# Designing a nanobody against the toxin RelE

The target was the bacterial addiction module toxin RelE: MLKLIVTKQFESDFKKIPLEIKKITEIFLNSLKENPFDDNLKIKKLKGLNGNYWRLKVNFHYRLIYSITKDSIILHRIRHRKDIYRDF

The starting nanobody was: EVQLVESGGGLVQAGGSLRLSCAASGFSIKNYLGTWYRQAPGKEREWVAAILPNGNSAYADSVKGRFTISRDNSKNTVYLQMNSLKPEDTAVYYCNVANTDEDEPPTEYWGQGTQVTVSS

Numbering runs sequentially along each chain. At the site, the nanobody's framework and CDR2 covered a target helix bearing E20, K23, I24, I27, F28 and S31. CDR3 lay against a basic region containing the target's K42, R55, K57 and R81, beside F60. All structures and binding effects described here were computed, and none was tested experimentally.

## 1. Positions 57 and 101

Replacing S with F at position 57 in CDR2 and D with Y at position 101 in CDR3 was predicted to destabilize the complex. Residue 57 still only grazed target I27, while Y101 kept the packing on target K42 and the backbone hydrogen bond to target K57. Losing a negative charge near these lysines may have mattered. Both replacements were dropped.

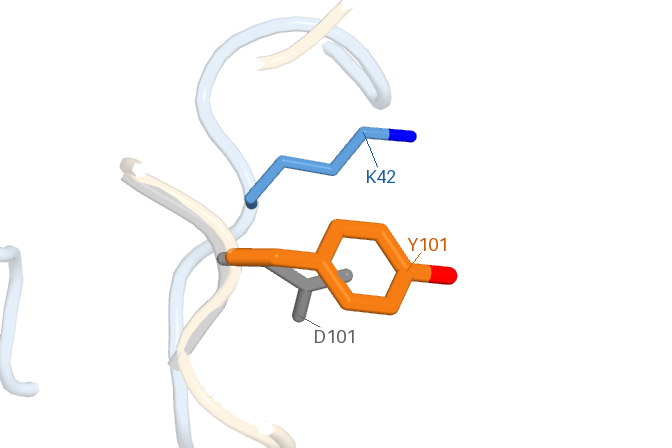
D to Y at position 101 beside target K42, with the old side chain gray, the new one orange and target residues blue. Here and below, any dashes link polar atoms that lie close in one sampled model; the text goes by what most predictions agree on, which may be fewer bonds.

## 2. Positions 52 and 57

With L to K at position 52 and S to G at position 57, both in CDR2, the variant was far less likely to bind, by the model. No reliable binding arrangement emerged. L52 had rested on target I27 and F28, a hydrophobic surface probably ill suited to a charge, though glycine may also have loosened the loop. The starting design stayed.

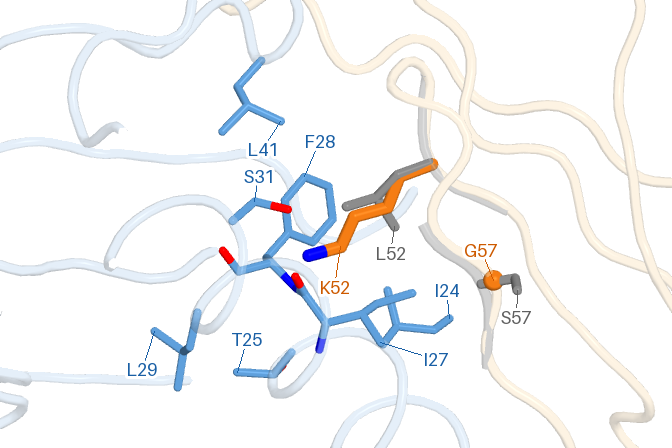
L to K at position 52 and S to G at position 57, laid onto the earlier pose near target I27 and F28.

## 3. Positions 52 and 102

L to N at position 52, with E to D at position 102 in CDR3, left predicted binding about the same. N52 still lay against target I27 and F28 and hydrogen-bonded to target S31, which binder N54 released. The shorter D102 kept the salt bridge to target R55 but no longer reached L56 or K57. Gains and losses may have cancelled, and neither replacement was kept.

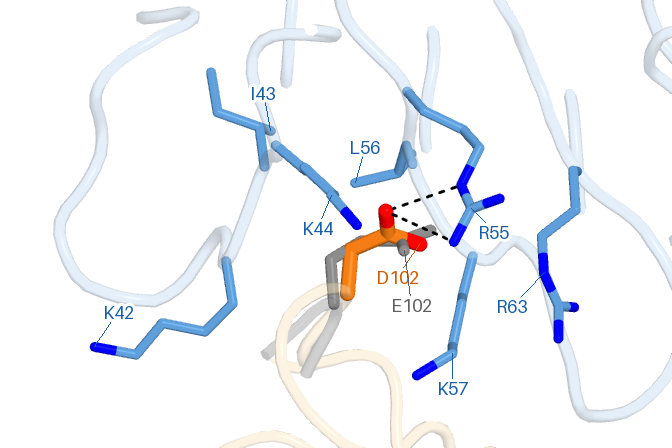
E to D at position 102 near target K42, K44, R55 and K57.

## 4. Positions 100 and 106

T to V at position 100 and P to D at position 106, both in CDR3, were predicted to stabilize the complex. V100 settled against target K57, which threonine had only brushed. Proline had packed on target K57, F60 and R81; D106 kept F60 and formed salt bridges with K57, R63 and R81. Charge complementarity was a plausible cause, although the replacements were not separated. This became the best design so far.

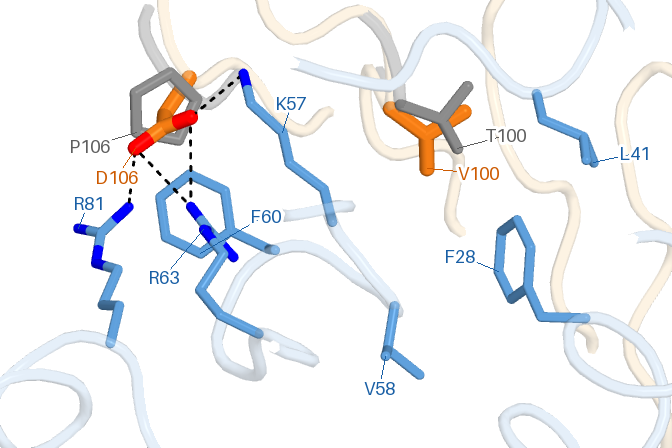
T to V at position 100 and P to D at position 106 near target K57, F60, R63 and R81.

## 5. Positions 33 and 52

A much weaker binder was expected from L to R at position 33 in CDR1 together with L to A at position 52. The leucines had covered target I24, N59, I27 and F28. The nanobody now docked differently, with R33 hydrogen-bonded to the target backbone at K47 and F88, and A52 against D87 and F88. Removing both leucines probably undermined the grip on the helix. The variant was discarded.

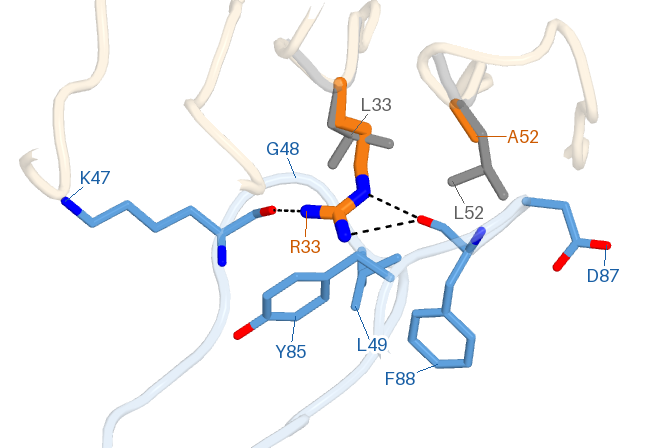
L to R at position 33 and L to A at position 52 near target K47, D87 and F88, with the old binder laid onto the new pose.

## 6. Positions 56 and 98

N to W at position 56 in CDR2 and A to S at position 98 in CDR3 were expected to help. N56 had hydrogen-bonded to target S31, whereas the broad indole ring spread across I27, N30, S31 and E34. Binder N54 gained a hydrogen bond to target D38, and V100 eased off target K57. Since residue 98 touched target F60 as before, the added helix coverage seemed the likelier cause. Both replacements were carried forward.

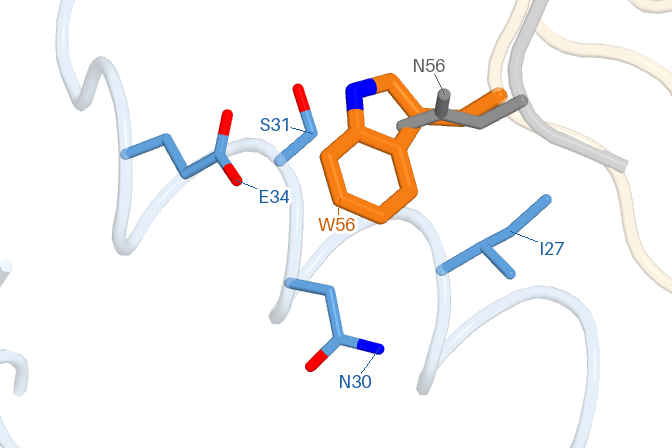
N to W at position 56 beside target I27, N30, S31 and E34.

## 7. Position 53

On its own, P to V at position 53 in CDR2 was predicted to destabilize the complex. Valine packed on target L41, which proline had scarcely reached, but binder L33 lost target I24. Proline's rigidity may have held the neighboring loops in place, and it was retained.

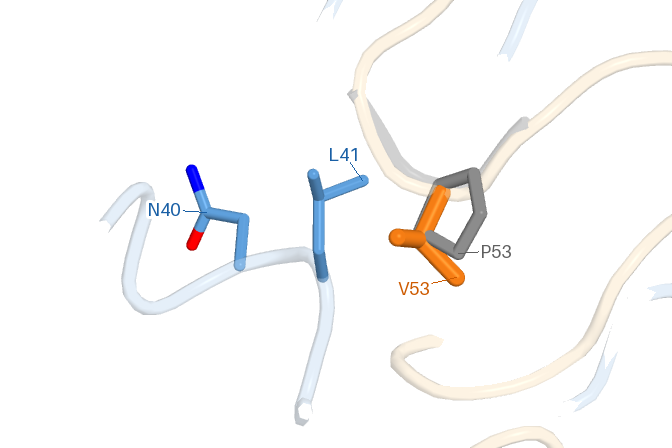
P to V at position 53 near target N40 and L41.

## 8. Positions 57 and 108

Predicted binding hardly moved with S to A at position 57 and E to M at position 108 in CDR3. Residue 57 remained marginal to target I27, and methionine lay on target F60 as glutamate had, suggesting that this contact needed no charge. Neither replacement was adopted.

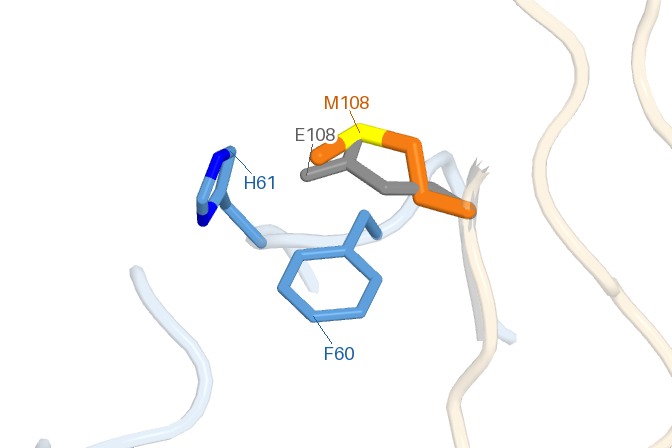
E to M at position 108 beside target F60 and H61.

## 9. Position 100

V to G at position 100 gave a variant expected to be a stronger binder. Both residues made only glancing contact around target L41, K42 and K57, so the contacts did not explain the gain. Glycine may have let CDR3 adopt a less strained backbone. This became the best design so far.

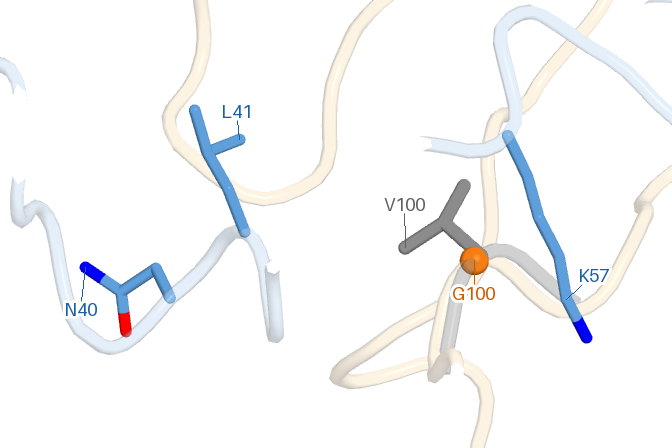
V to G at position 100 near target N40, L41 and K57.

## 10. Positions 56 and 107

Reverting W to N at position 56, alongside T to V at position 107 in CDR3, was expected to hurt. The hydrogen bond to target S31 returned, but the ring's broad packing vanished, and binder N54 lost target D38 and L41. Residue 107 stayed at the fringe of target F60, pointing to tryptophan's removal as the probable cause. The variant was dropped.

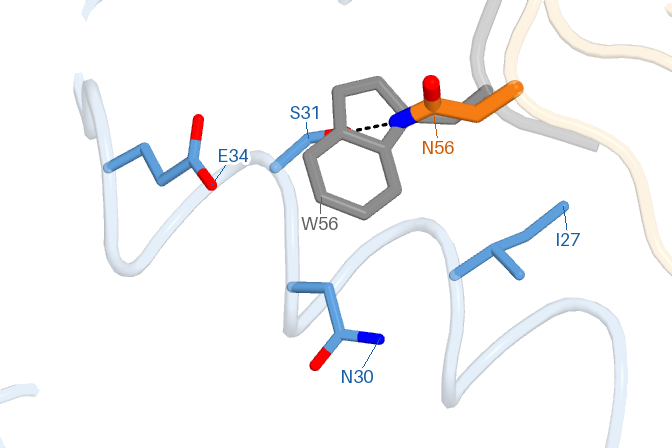
W to N at position 56 beside target I27, N30, S31 and E34.

## 11. Positions 52 and 108

L to I at position 52 and E to W at position 108 made the nanobody about equally likely to bind, by the model. Isoleucine preserved the packing on target I27 and F28. W108 extended from target F60 to H61, and binder S98 hydrogen-bonded to the F60 backbone, without evident benefit. The best design so far was unchanged.

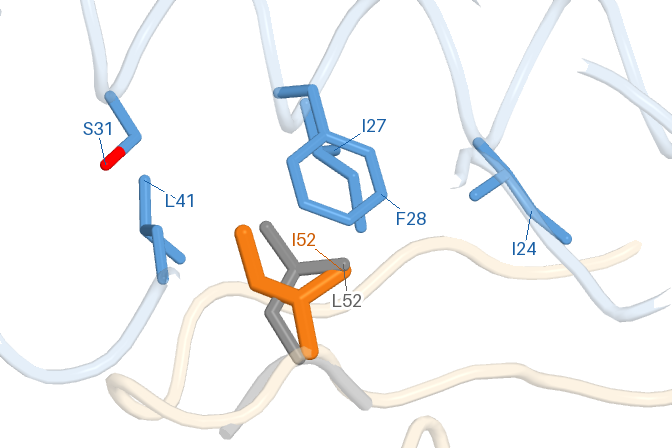
L to I at position 52 near target I24, I27 and F28.

## 12. Position 108

E to Q at position 108 was predicted to be roughly neutral. Glutamine kept the contact with target F60, and binder S98 again bonded to that residue's backbone. This lone replacement suggested that the charge was dispensable, but it was not carried forward.

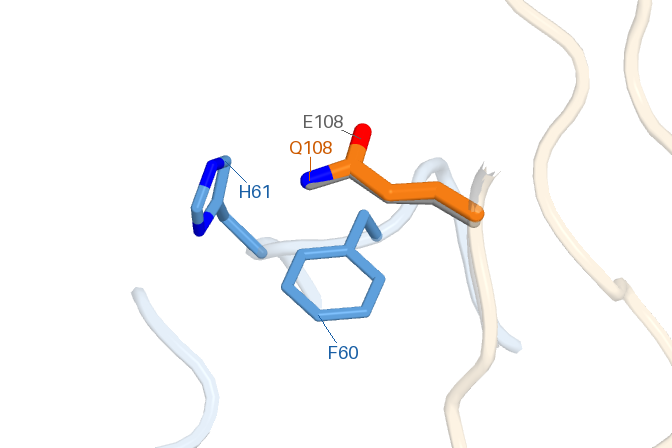
E to Q at position 108 beside target F60 and H61.

## 13. Positions 59 and 101

The variant with Y to G at position 59 in CDR2 and D to E at position 101 was expected to be a weaker binder. E101 reproduced aspartate's contacts with target K42 and K57. Y59 had only skimmed target K23, yet in its absence binder W56 lost target I27 and A58 lost K23. The tyrosine may therefore have braced CDR2. Both replacements were rejected.

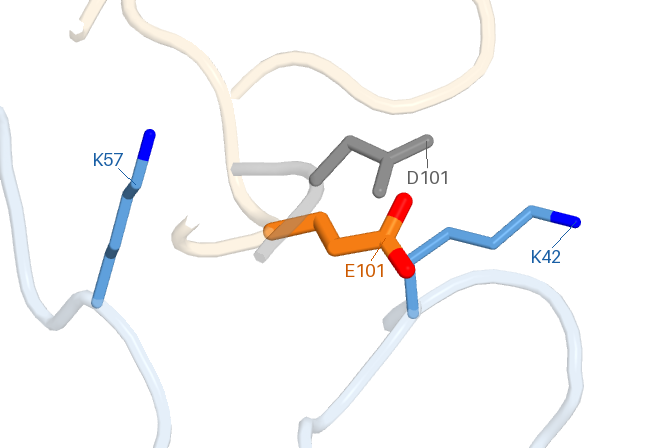
D to E at position 101 beside target K42 and K57.

## 14. Positions 99 and 106

N to W at position 99 in CDR3 and D to E at position 106 were predicted to destabilize the complex greatly. N99 had lightly touched target K57; W99 pressed on K42, and binder E102 lost its backbone hydrogen bond there. E106 kept salt bridges to target R63 and R81 but not K57. The larger side chains probably displaced the loop, and neither was kept.

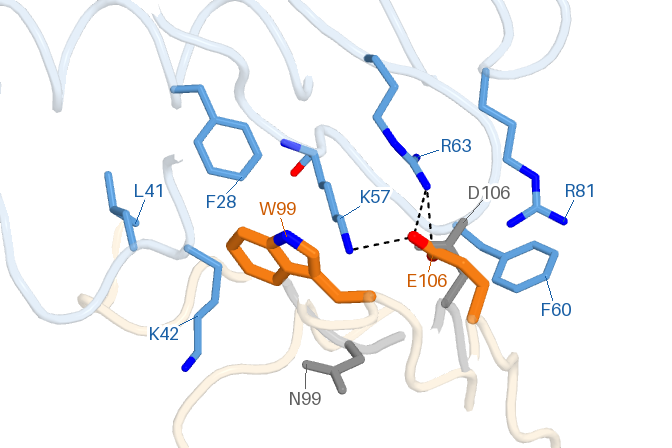
N to W at position 99 and D to E at position 106 near target K42, K57, R63 and R81.

## 15. Positions 31 and 106

Little change in binding was predicted for N to S at position 31 in CDR1 with D to G at position 106. Glycine gave up the salt bridges to target K57, R63 and R81. Meanwhile, S31 of the binder added target N40 to its K42 contact, and binder N99 hydrogen-bonded to the target's K57 backbone. Either these contacts compensated or the salt bridges mattered less than they appeared to. The best design so far stood.

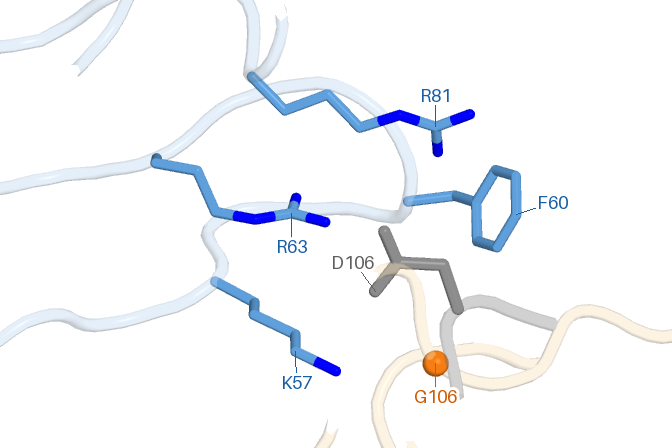
D to G at position 106 near target K57, F60, R63 and R81.

## 16. Position 99

N to P at position 99 made binding less likely, by the model. Proline packed on target K42, K57 and N59, more than asparagine had, but binder D101 lost K42 and E102 lost its backbone hydrogen bond to it. As with tryptophan here, new packing seemed to disturb the loop's register. Asparagine stayed.

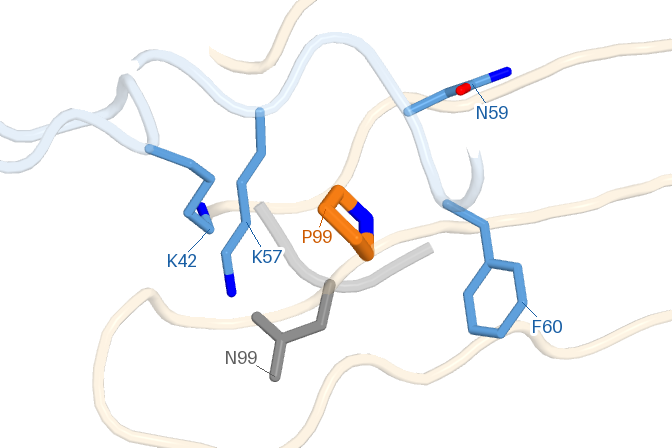
N to P at position 99 near target K42, K57 and N59.

## 17. Positions 56 and 57

W to H at position 56 and S to T at position 57 were expected to hurt. The smaller ring touched target S31 but gave up I27, N30 and E34, while residue 57 remained peripheral to I27. Reduced helix coverage was again the likely explanation, and the variant was set aside.

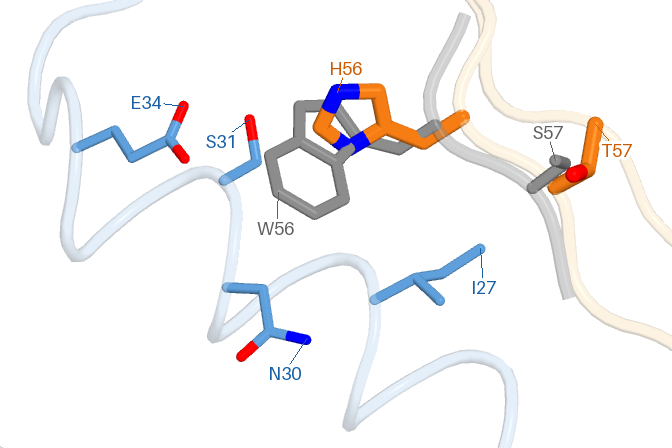
W to H at position 56 and S to T at position 57 near target I27, N30, S31 and E34.

## The final design

The best design overall was variant 9: EVQLVESGGGLVQAGGSLRLSCAASGFSIKNYLGTWYRQAPGKEREWVAAILPNGWSAYADSVKGRFTISRDNSKNTVYLQMNSLKPEDTAVYYCNVSNGDEDEPDTEYWGQGTQVTVSS

It carried N to W at position 56, A to S at position 98, T to G at position 100 (by way of V) and P to D at position 106. It was expected to be a far stronger binder than the start, with a confidently modeled interface.

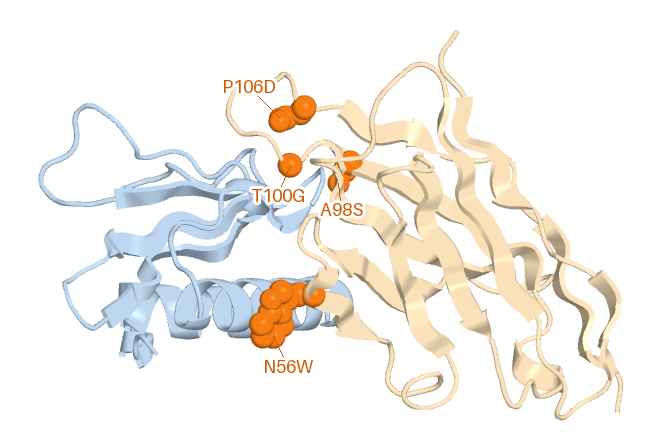
The final complex, with the target pale blue, the binder pale orange and side chains that differ from the start as orange spheres.

## What RelE wanted from a binder

On the target helix, the predictions favored binder L33 against I24, a medium-sized uncharged residue at position 52 against I27 and F28, and a large aromatic at position 56 spanning I27 to E34. Framework Y37, W47 and D61 met target E20 and K23 but were never varied.

Along the basic region, the predictions favored an acidic CDR3 with its backbone bonded to target K42 and K57. Binder E102 paired with target R55, and D106 with K57, R63 and R81, although variants with D102 or G106 held level. Glycine was preferred to valine at position 100, while position 108 tolerated varied side chains against target F60.

The predictions argued against valine at position 53 and proline at position 99. On evidence from paired replacements only, they also disfavored charging or removing the helix-facing leucines, shrinking W56, removing Y59, and placing bulky aromatics at positions 99 or 101. Extra packing brought no predicted benefit when it cost CDR3 its backbone pairing with the target.